# Fitting an antibody to a RelE-family toxin

A proline, the second of a consecutive pair, marks this site on a bacterial RelE-family toxin, the toxic component of a toxin-antitoxin system. With the preceding proline and an isoleucine, it offers an antibody Fv a small hydrophobic patch amid charged side chains.

Target sequence: MIQSFGDRETERLSAREPVPSLDPRIARVALRKLRQIDAACRLEDLRIPPGNRLELLRVDRAGQYSIRINDQWRICFKWGDAGPEGVEIVDYH

Starting Fv: VH: QVQLQESGPGLVKPSQTLSLTCSFSGFPEDDDDLVLGWIRQPSGKGLEWLAYIDVEDETFYNPSLKSRLTISKDTSKNQVSLKITSVTAADTAVYFCARPYKTRFDYWGQGTLVTVSS VL: DIQMTQSTSSLSASVGDRVTITCRASQRINDSLAWYQQKPGKAVKLLIYYASSLQSGVPSRFSGSGSGTDYTLTISSLQQEDFATYFCQQMMNPPFTFGQGTKLEIK

In silico complex, binder last:
């Protein structure tokens, strides 16, 4: 279960509220991926589907993980003791 | 009541294209996600994963067969299809569709035998 | 690619026996391992996932153990319906690969 969000837009989307700054196709995929993160019992659950490209991030976001929305957008988070924390949709140009 | 049912030609001649369809219904999760994969088993042999298609229509293929495989889905019919081109006797197998869920395949069809023979 | 090896291709056992089937991964797979049962003419059945978690509806005589690269399926008291072929499978990274199978036969 998601414990916290890293920004307000991600929190709004997870609550199924409109986020006008996101392309509707990106928002739809992001919401599905947020549901996957919320439902994950282990970090390894997020390796499936393989399109998630689960990755431990380095440098800027060291200690965080990401899953892929598309080539540009990812969802980043920490895996805390009680579950995912700081969950945030990120533009990864 | 989860149902996965494979449908295939039974017999295919060498060099032709093998086409398979999996129909699904009744999954306990009430969402629009259609994620299915194909696994095959030659007679008396092990299981070989072939392909997987996710809800974004992203496809994943076993690299050993990638050039010959096409997986697709038709969500209006709740079906996933697999094509294998240029078949040989080595493609004779029982073909299963199965649902990947987290780190496992939790539901499998009964399998359909396809024989490649002159 | 992660290779899965079941070193034993067949076992003979009697009803009531304790049976162990082993599986080795070519690299660490973080318990992303499942065990399946296959009988002729029937759908393949998931028994164990995450190396040790019992799938709903599977009898408690089945258990899984192991970590890293070495994993084991145990049947604590073999029943007549347990004579089947058993496969391990990793789902850490594509291609998702299976062990060769271990056929469990009546002694």
């Amino acid at each position: 279960m998601i414990q916290s969000f890293g920004d307000r837009e991600t929190e709004r989307l997870s609550a199924r509220e409109p986020v006008p700054s996101l392309d509707p196709r990106i928002a739809r995929v992001a919401l599905r991926k947020l549901r996957q993160i919320d439902a994950a019992c282990r970090l390894e659950d997020l390796r499936i589907p393989p399109g998630n490209r689960l990755e431990l991030l380095r440098v800027d976001r060291a200690g965080q993980y990401s899953i892929r929305i598309n080539d540009q957008w990812r969802i980043c988070f920490k895996w805390g003791d009680a579950g995912p924390e700081g969950v945030e949709i990120v533009d990864y140009h | 009541q989860v149902q996965l049912q494979e449908s295939g030609p039974g017999l295919v001649k060498p060099s032709q294209t093998l086409s398979l369809t999996c129909s699904f219904s009744g999954f306990p999760e009430d969402d629009d996600d259609l994620v299915l994969g194909w696994i095959r088993q030659p007679s008396g042999k092990g299981l070989e994963w072939l392909a997987y298609i996710d809800v974004e229509d992203e496809t994943f293929y076993n690299p050993s067969l990638k050039s010959r495989l096409t997986i697709s889905k038709d969500t209006s019919k709740n079906q996933v299809s697999l094509k294998i081109t240029s078949v040989t006797a080595a493609d004779t197998a029982v073909y299963f569709c199965a649902r990947p869920y987290k780190t496992r395949f939790d539901y499998w069809g009964q399998g359909t035998l396809v024989t490649v023979s002159s | 690619d992660i290779q899965m090896t079941q070193s034993t291709s067949s076992l003979s056992a009697s009803v009531g026996d304790r049976v162990t089937i082993t599986c080795r991964a070519s690299q660490r797979i973080n318990d992303s391992l499942a065990w399946y049962q296959q009988k002729p003419g029937k759908a393949v059945k998931l028994l164990i996932y995450y190396a040790s978690s019992l799938q709903s509806g599977v009898p408690s005589r089945f258990s899984g153990s192991g970590s890293g690269t070495d994993y084991t399926l145990t049947i604590s008291s073999l029943q007549q319906e347990d004579f089947a072929t058993y496969f391990c499978q990793q789902m850490m990274n594509p291609p998702f690969t299976f062990g060769q199978g271990t056929k469990l036969e009546i002694k």

HC and LC denote the antibody's heavy and light chains, each numbered sequentially rather than by an antibody scheme. All structures here are computed, and each edit's effect is inferred from a model's rating of the interface, not measured.

At the start, the target's Ile48-Pro49-Pro50 patch meets HC Tyr52, HC Phe60 and CDR-L3. Glutamates in CDR-H2 pair with target Arg32, Arg53 and Arg68, while CDR-H3, CDR-L1 and CDR-L2 meet an acidic edge at target Glu44 and Asp45. The baseline is always the best design so far.

## The light chain loops and CDR-H3

HC Pro100His + LC Asn30Ser ranks lower than the start, which remains the baseline. Beforehand, the proline grazes target Ile48 and the asparagine rests against target Glu44. The edited Fv cannot be placed reliably on the toxin, so there are no new contacts to explain the drop.

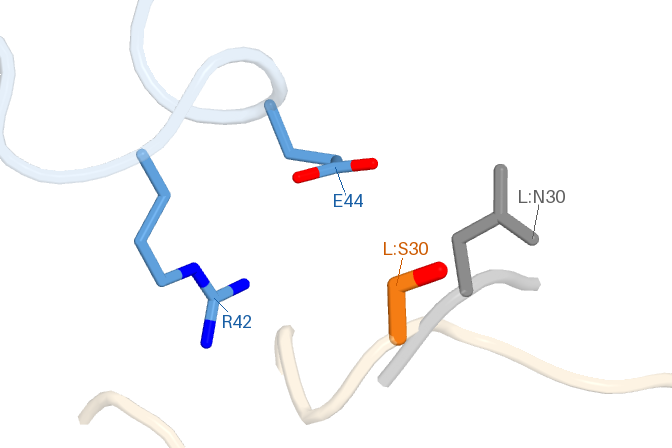
LC Asn30Ser beside target Arg42 and Glu44, with the old side chain gray, the new one orange and target residues blue. In every panel, a dashed line is a polar contact in that particular model; the text goes by what most predictions agree on, which may be fewer bonds.

LC Pro94Gly is predicted to bind more tightly and becomes the baseline. The proline's packing against target Pro50 disappears, as does the salt bridge from HC Lys102 to target Asp45. However, that lysine gains a hydrogen bond to the target's Ala39 backbone, HC Asp32 pairs with target Arg35, and HC Asp33 hydrogen-bonds to target Gln36. A more flexible CDR-L3 may let the heavy chain settle differently.

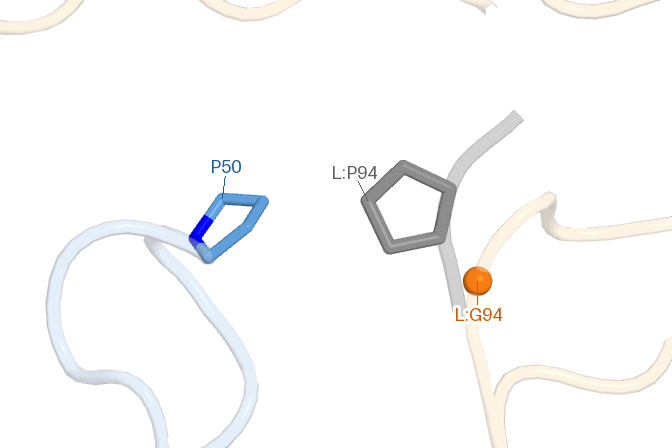
LC Pro94Gly next to target Pro50.

LC Asn93Lys leaves the ranking about the same and is not kept. The asparagine only brushes target Arg47, and the lysine finds no lasting partner, so little seems to be at stake.

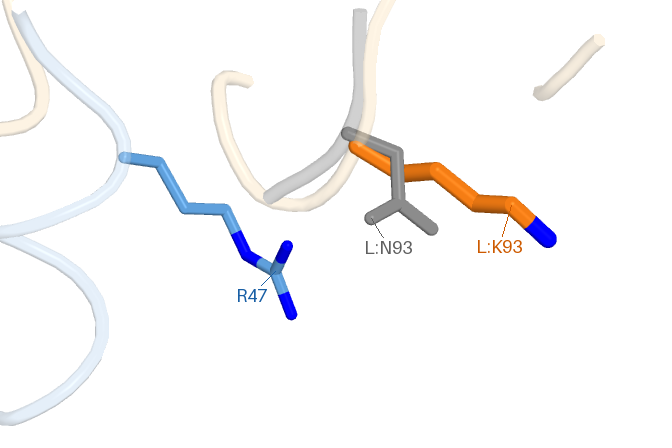
LC Asn93Lys with target Arg47.

With HC Lys102Tyr + LC Tyr50Ala + LC Asn93Tyr, predicted binding is far weaker, and the baseline stands. No dependable model of the complex emerges, but we can see what is removed. HC Lys102 contacts target Ala39 and Asp45, while LC Tyr50 lies against target Cys41 and Arg42 and hydrogen-bonds to Asp45. Those losses look more serious than changing the peripheral LC Asn93, although the edits are not separated.

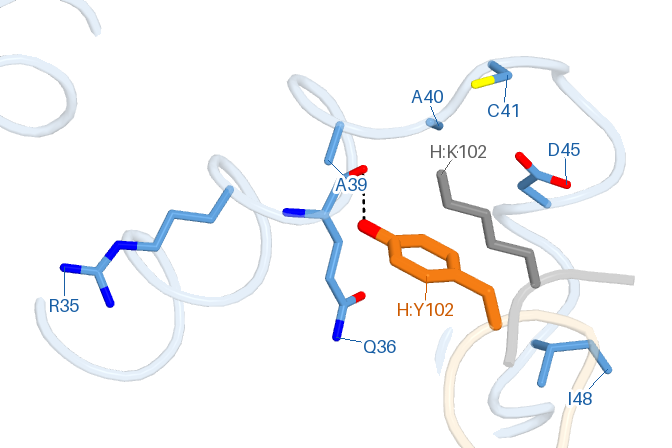
HC Lys102Tyr among target residues including Gln36, Ala39 and Asp45.

## Around target Pro50 and Asp45

HC Phe60Gln ranks higher and is carried forward. The phenylalanine covers target Pro50 and Gly51, whereas glutamine hardly reaches Pro50. Meanwhile HC Val35 settles against target Ile48 and Pro50, and HC Tyr52 gains packing on Ile48, though LC Phe96 leaves it and HC Asp32 loses target Arg35. Removing a bulky ring plausibly lets other side chains fit the patch better.

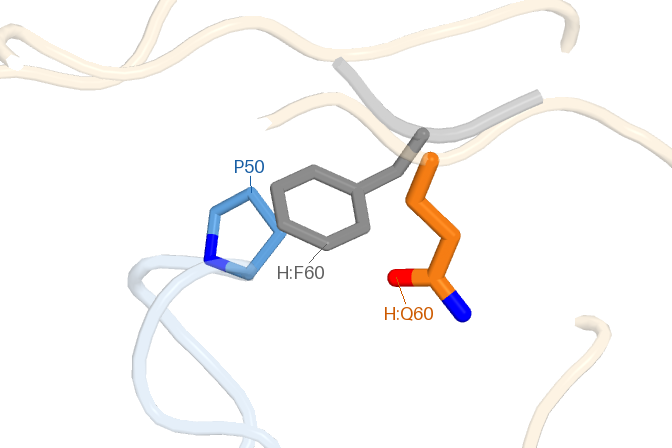
HC Phe60Gln near target Pro50, with the old binder laid onto the new pose.

HC Lys102Leu + LC Tyr50Thr is predicted to bind much more weakly and is discarded. Leucine touches target Gln36 and Ala39, but its side chain cannot donate lysine's hydrogen bond. Threonine only skims target Arg42 and Asp45, losing the tyrosine's hydrogen bond. The Fv shifts, and HC Asp33 lets go of target Gln36. Again, replacing this lysine and tyrosine together is costly, with the share of each unknown.

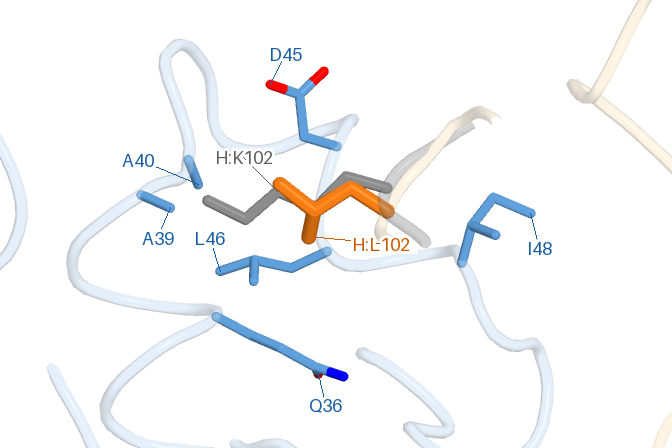
HC Lys102Leu near target Gln36, Ala39 and Asp45, with the old binder superimposed on the new pose.

## The basic helix and the hydrophobic patch

HC Asp32Glu + HC Thr59Ser gives stronger predicted binding, and both edits enter the baseline. The aspartate merely leans on target Arg32, while glutamate, a methylene longer, forms salt bridges with target Arg28 and Arg32. HC Asp33 also gains packing against that Arg32. Position 59 stays at the fringe of target Pro50, so the added reach is the likelier explanation, though it is not isolated.

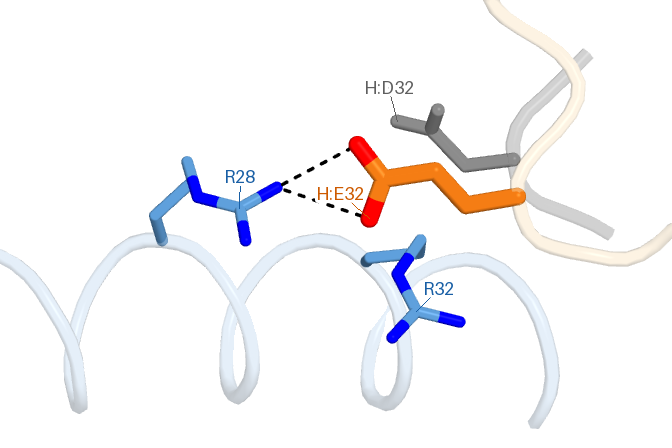
HC Asp32Glu with target Arg28 and Arg32.

HC Tyr52Leu ranks about level, so tyrosine stays. Its ring lies against target Ile48 and Pro50, whereas leucine just grazes Ile48, and HC Glu58 also loses its packing on Pro50. The contacts do not explain why this thinner coverage costs so little.

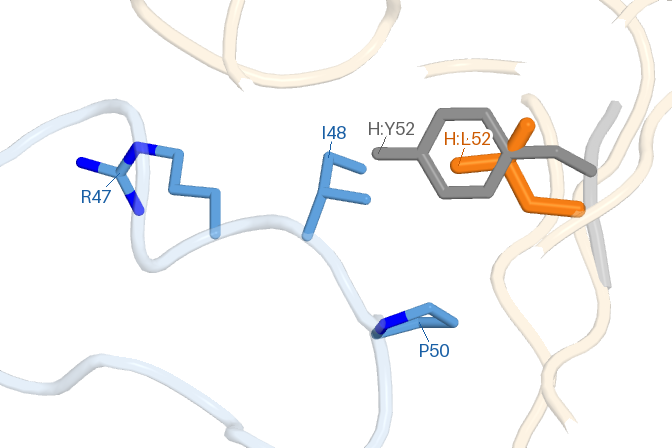
HC Tyr52Leu beside target Arg47, Ile48 and Pro50.

HC Glu32Trp weakens predicted binding and is dropped. Tryptophan still rests on target Arg32, but the salt bridges to Arg28 and Arg32 vanish, along with HC Asp33's packing there. This single edit suggests that the helix rewards negative charge more than a broad aromatic surface.

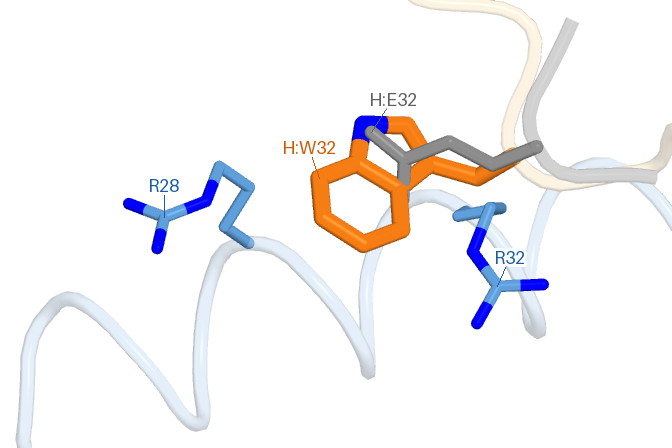
HC Glu32Trp with target Arg28 and Arg32.

## CDR-H2 and the light chain around target Glu44

HC Tyr52His + HC Ser59Asp + LC Ser32Asn ranks higher and takes over as the baseline. Histidine keeps the contact with target Pro50 but gives up Ile48, and the aspartate, like serine, scarcely meets Pro50. The clearest gain is at LC Asn32, whose longer amide side chain packs against and hydrogen-bonds to target Glu44, which serine only brushes. That may drive the improvement, but the credit belongs to the set.

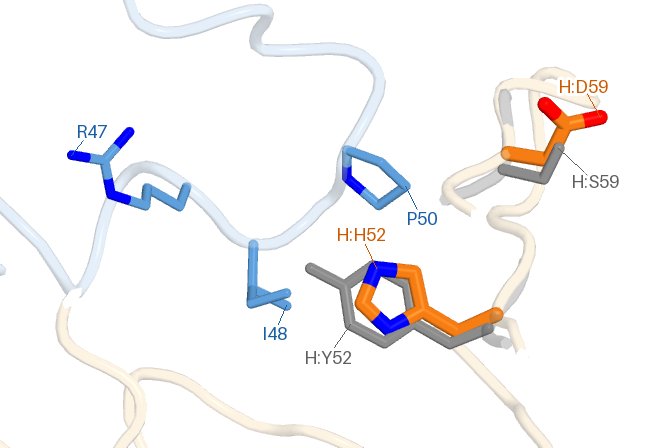
HC Tyr52His + HC Ser59Asp near target Arg47, Ile48 and Pro50.

For HC Asp59Met + HC Pro100Leu, predicted binding is far weaker, and neither edit is kept. Methionine makes no stable contact, and leucine sits against target Ile48 as the proline now does. Elsewhere, LC Asn32 loses target Glu44 and LC Met91 loses target Ile48, although HC Glu56 gains a salt bridge to target Lys33. The proline may hold CDR-H3 in a shape that suits the neighboring light chain, but the lost aspartate could also matter.

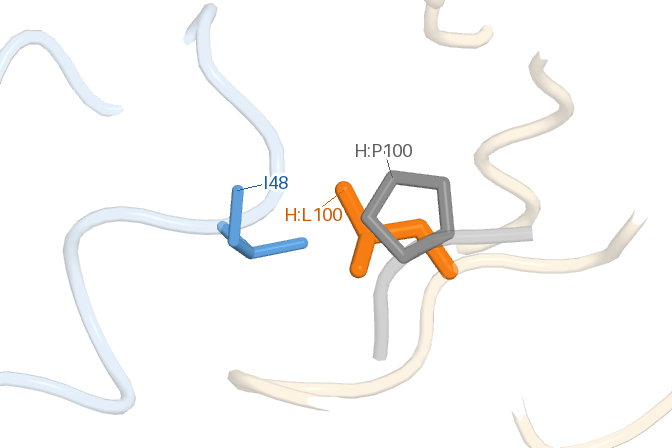
HC Pro100Leu next to target Ile48.

HC Glu58Gln + LC Asn32Tyr ranks far lower, leaving the baseline in place. Glutamine stays against target Gly51 but reduces the salt bridge with target Arg53 to a hydrogen bond. Tyrosine lies against target Arg42 and Glu44 without asparagine's hydrogen bond, and LC Asn30 and LC Met92 lose contacts with Glu44 too. Each edit sacrifices a well-matched polar interaction, so either could be responsible.

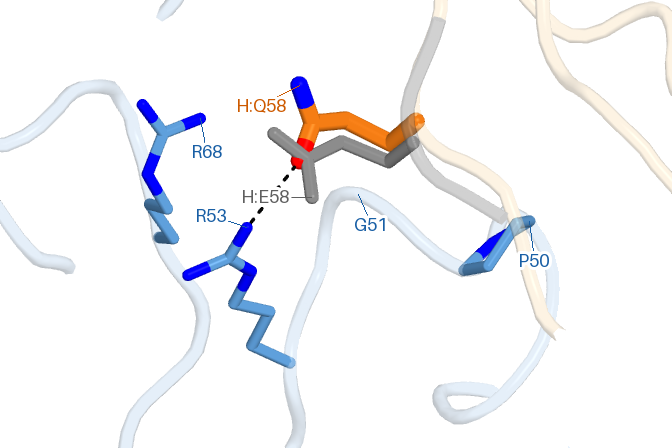
HC Glu58Gln among target Pro50, Gly51, Arg53 and Arg68.

HC His52Tyr + LC Pro95Arg is predicted to bind more tightly, and both edits are adopted. The restored tyrosine spans target Ile48 and Pro50 again, while neither residue at LC 95 holds a target contact. Target Glu44 changes partners, losing hydrogen bonds from LC Asn30 and LC Asn32 but gaining LC Met91 packing and a backbone hydrogen bond with LC Asn93. HC Glu56 also loses its salt bridge to target Arg32. Removing the proline may let CDR-L3 adjust, though this cannot be separated from the tyrosine's return.

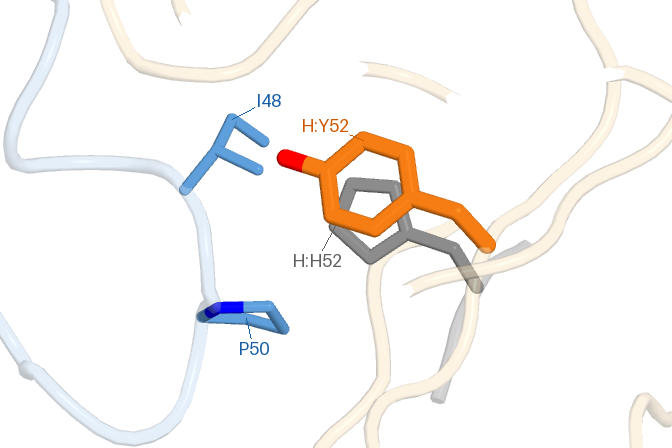
HC His52Tyr with target Ile48 and Pro50.

LC Asn30Asp makes no appreciable difference to the ranking and is set aside. Both side chains only skim target Arg42, and the added negative charge produces no salt bridge.

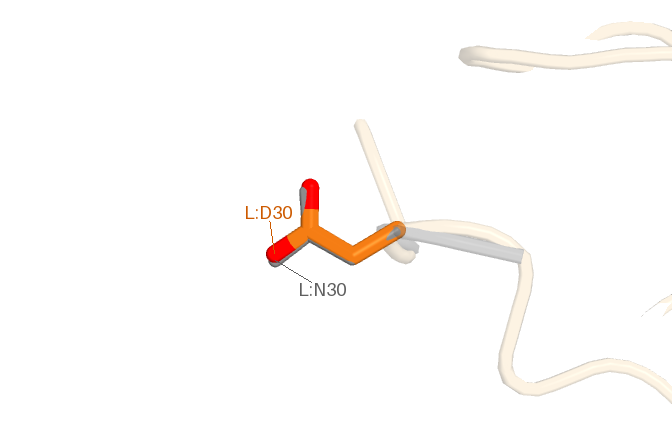
LC Asn30Asp, with no target residue close enough to be drawn.

## CDR-L3 and CDR-H2 along target Arg47 to Gly51

HC Tyr52Leu + LC Gly94Tyr roughly ties with the baseline, which is retained. This time leucine keeps contact with target Ile48 and Pro50, and the new tyrosine lies against target Arg47 and Pro50, where glycine offers little. LC Met91, however, comes off target Glu44. Gains and losses may cancel, and filling more space does not by itself strengthen predicted binding.

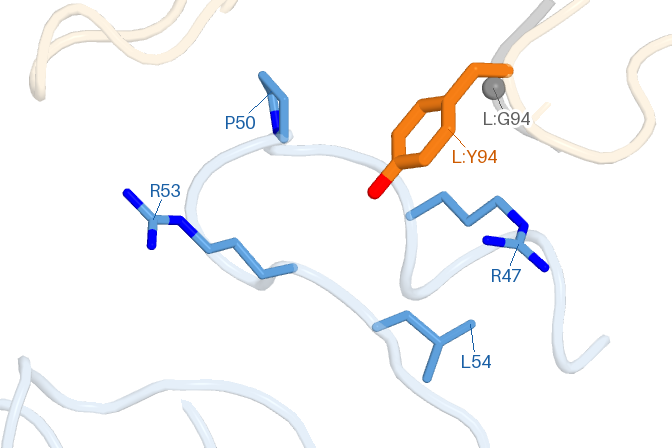
LC Gly94Tyr among target Arg47, Pro50, Arg53 and Leu54.

HC Tyr52Phe + HC Asp54Gly + LC Asn93Asp ranks much lower and is not carried forward. Phenylalanine holds target Pro50 but not Ile48. Glycine forfeits the aspartate's packing against target Pro49 and Pro50 and its hydrogen bond to the Gly51 backbone. LC 93 loses its backbone hydrogen bond with target Glu44. The Fv moves, forming other salt bridges but breaking CDR-H1 contacts with target Arg32 and Gln36, which suggests that the replaced residues help set its position.

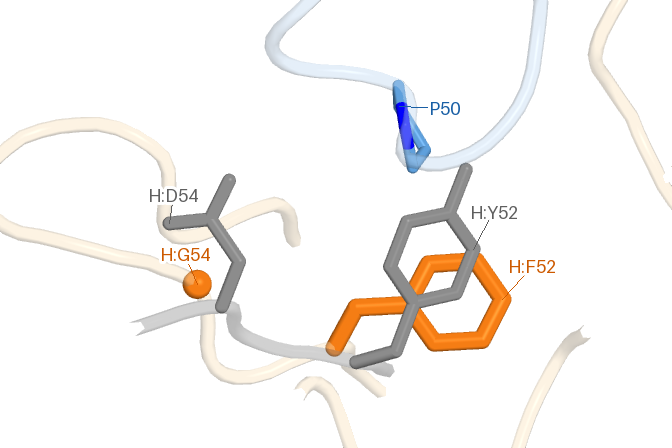
HC Tyr52Phe + HC Asp54Gly near target Pro50, with the old binder overlaid on the new pose.

With HC Arg104Tyr + LC Asn93Asp, predicted binding is essentially unchanged, and the baseline stays. HC 104 has no persistent target contact either way. LC 93 again loses its bond with target Glu44, but LC Asn30 and LC Asn32 regain theirs, perhaps compensating. Since LC Asn93Asp is tolerated here and HC 52 accepts other side chains, HC Asp54Gly becomes the leading suspect in the previous design, though it is never tested alone.

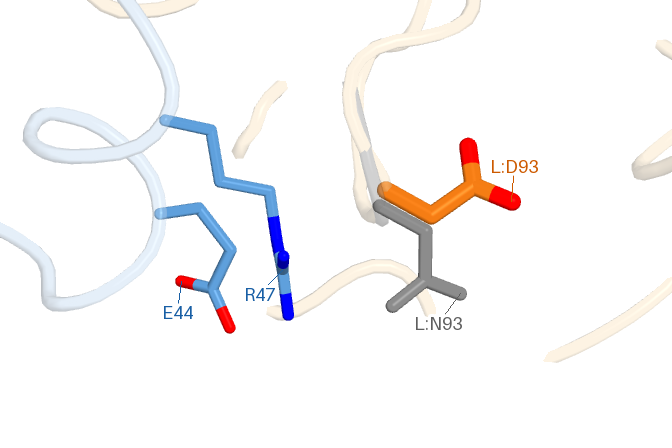
LC Asn93Asp beside target Glu44 and Arg47.

## The whole interface

The best design is the baseline reached with HC His52Tyr + LC Pro95Arg, and it ranks far higher than the start, with a confidently modelled interface. Its net edits are HC Asp32Glu + HC Thr59Asp + HC Phe60Gln + LC Ser32Asn + LC Pro94Gly + LC Pro95Arg.

Final Fv: VH: QVQLQESGPGLVKPSQTLSLTCSFSGFPEDDEDLVLGWIRQPSGKGLEWLAYIDVEDEDQYNPSLKSRLTISKDTSKNQVSLKITSVTAADTAVYFCARPYKTRFDYWGQGTLVTVSS VL: DIQMTQSTSSLSASVGDRVTITCRASQRINDNLAWYQQKPGKAVKLLIYYASSLQSGVPSRFSGSGSGTDYTLTISSLQQEDFATYFCQQMMNGRFTFGQGTKLEIK

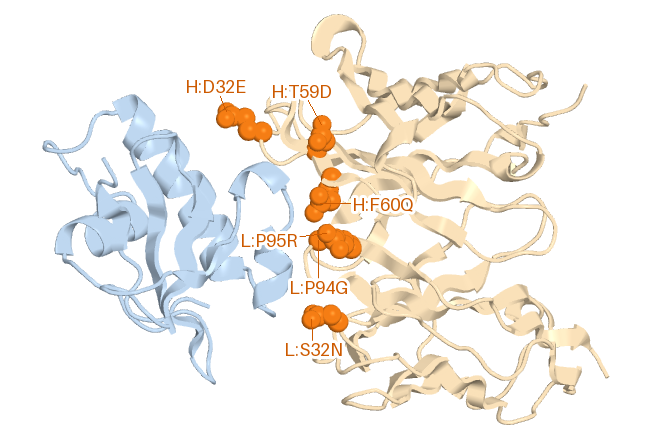
The whole final complex, with the target pale blue, the binder pale orange and side chains that differ from the start as orange spheres.

The predictions favor acidic side chains facing the target's arginines: HC Glu32 for Arg28 and Arg32, HC Asp33 for Arg32 and nearby Gln36, and HC Glu58 for Arg53. Over the target's Ile48-Pro49-Pro50 patch, they favor packing from HC Val35 and HC Tyr52, where leucine does about as well, with HC Asp54 bonding to the adjacent Gly51 backbone. Around that patch, glutamine is preferred to phenylalanine at HC 60, and glycine to proline at LC 94.

At the acidic edge, the models favor hydrogen-bond donors: HC Lys102 reaching the target's Ala39 backbone, LC Tyr50 on target Asp45, and light chain asparagines or backbone around target Glu44. They argue against trading the charge of HC Glu32 for aromatic bulk. On the less direct evidence of combined edits, they also argue against replacing HC Lys102 and LC Tyr50 together, removing the acids at HC 54 or 58, changing HC Pro100, or putting tyrosine at LC 32.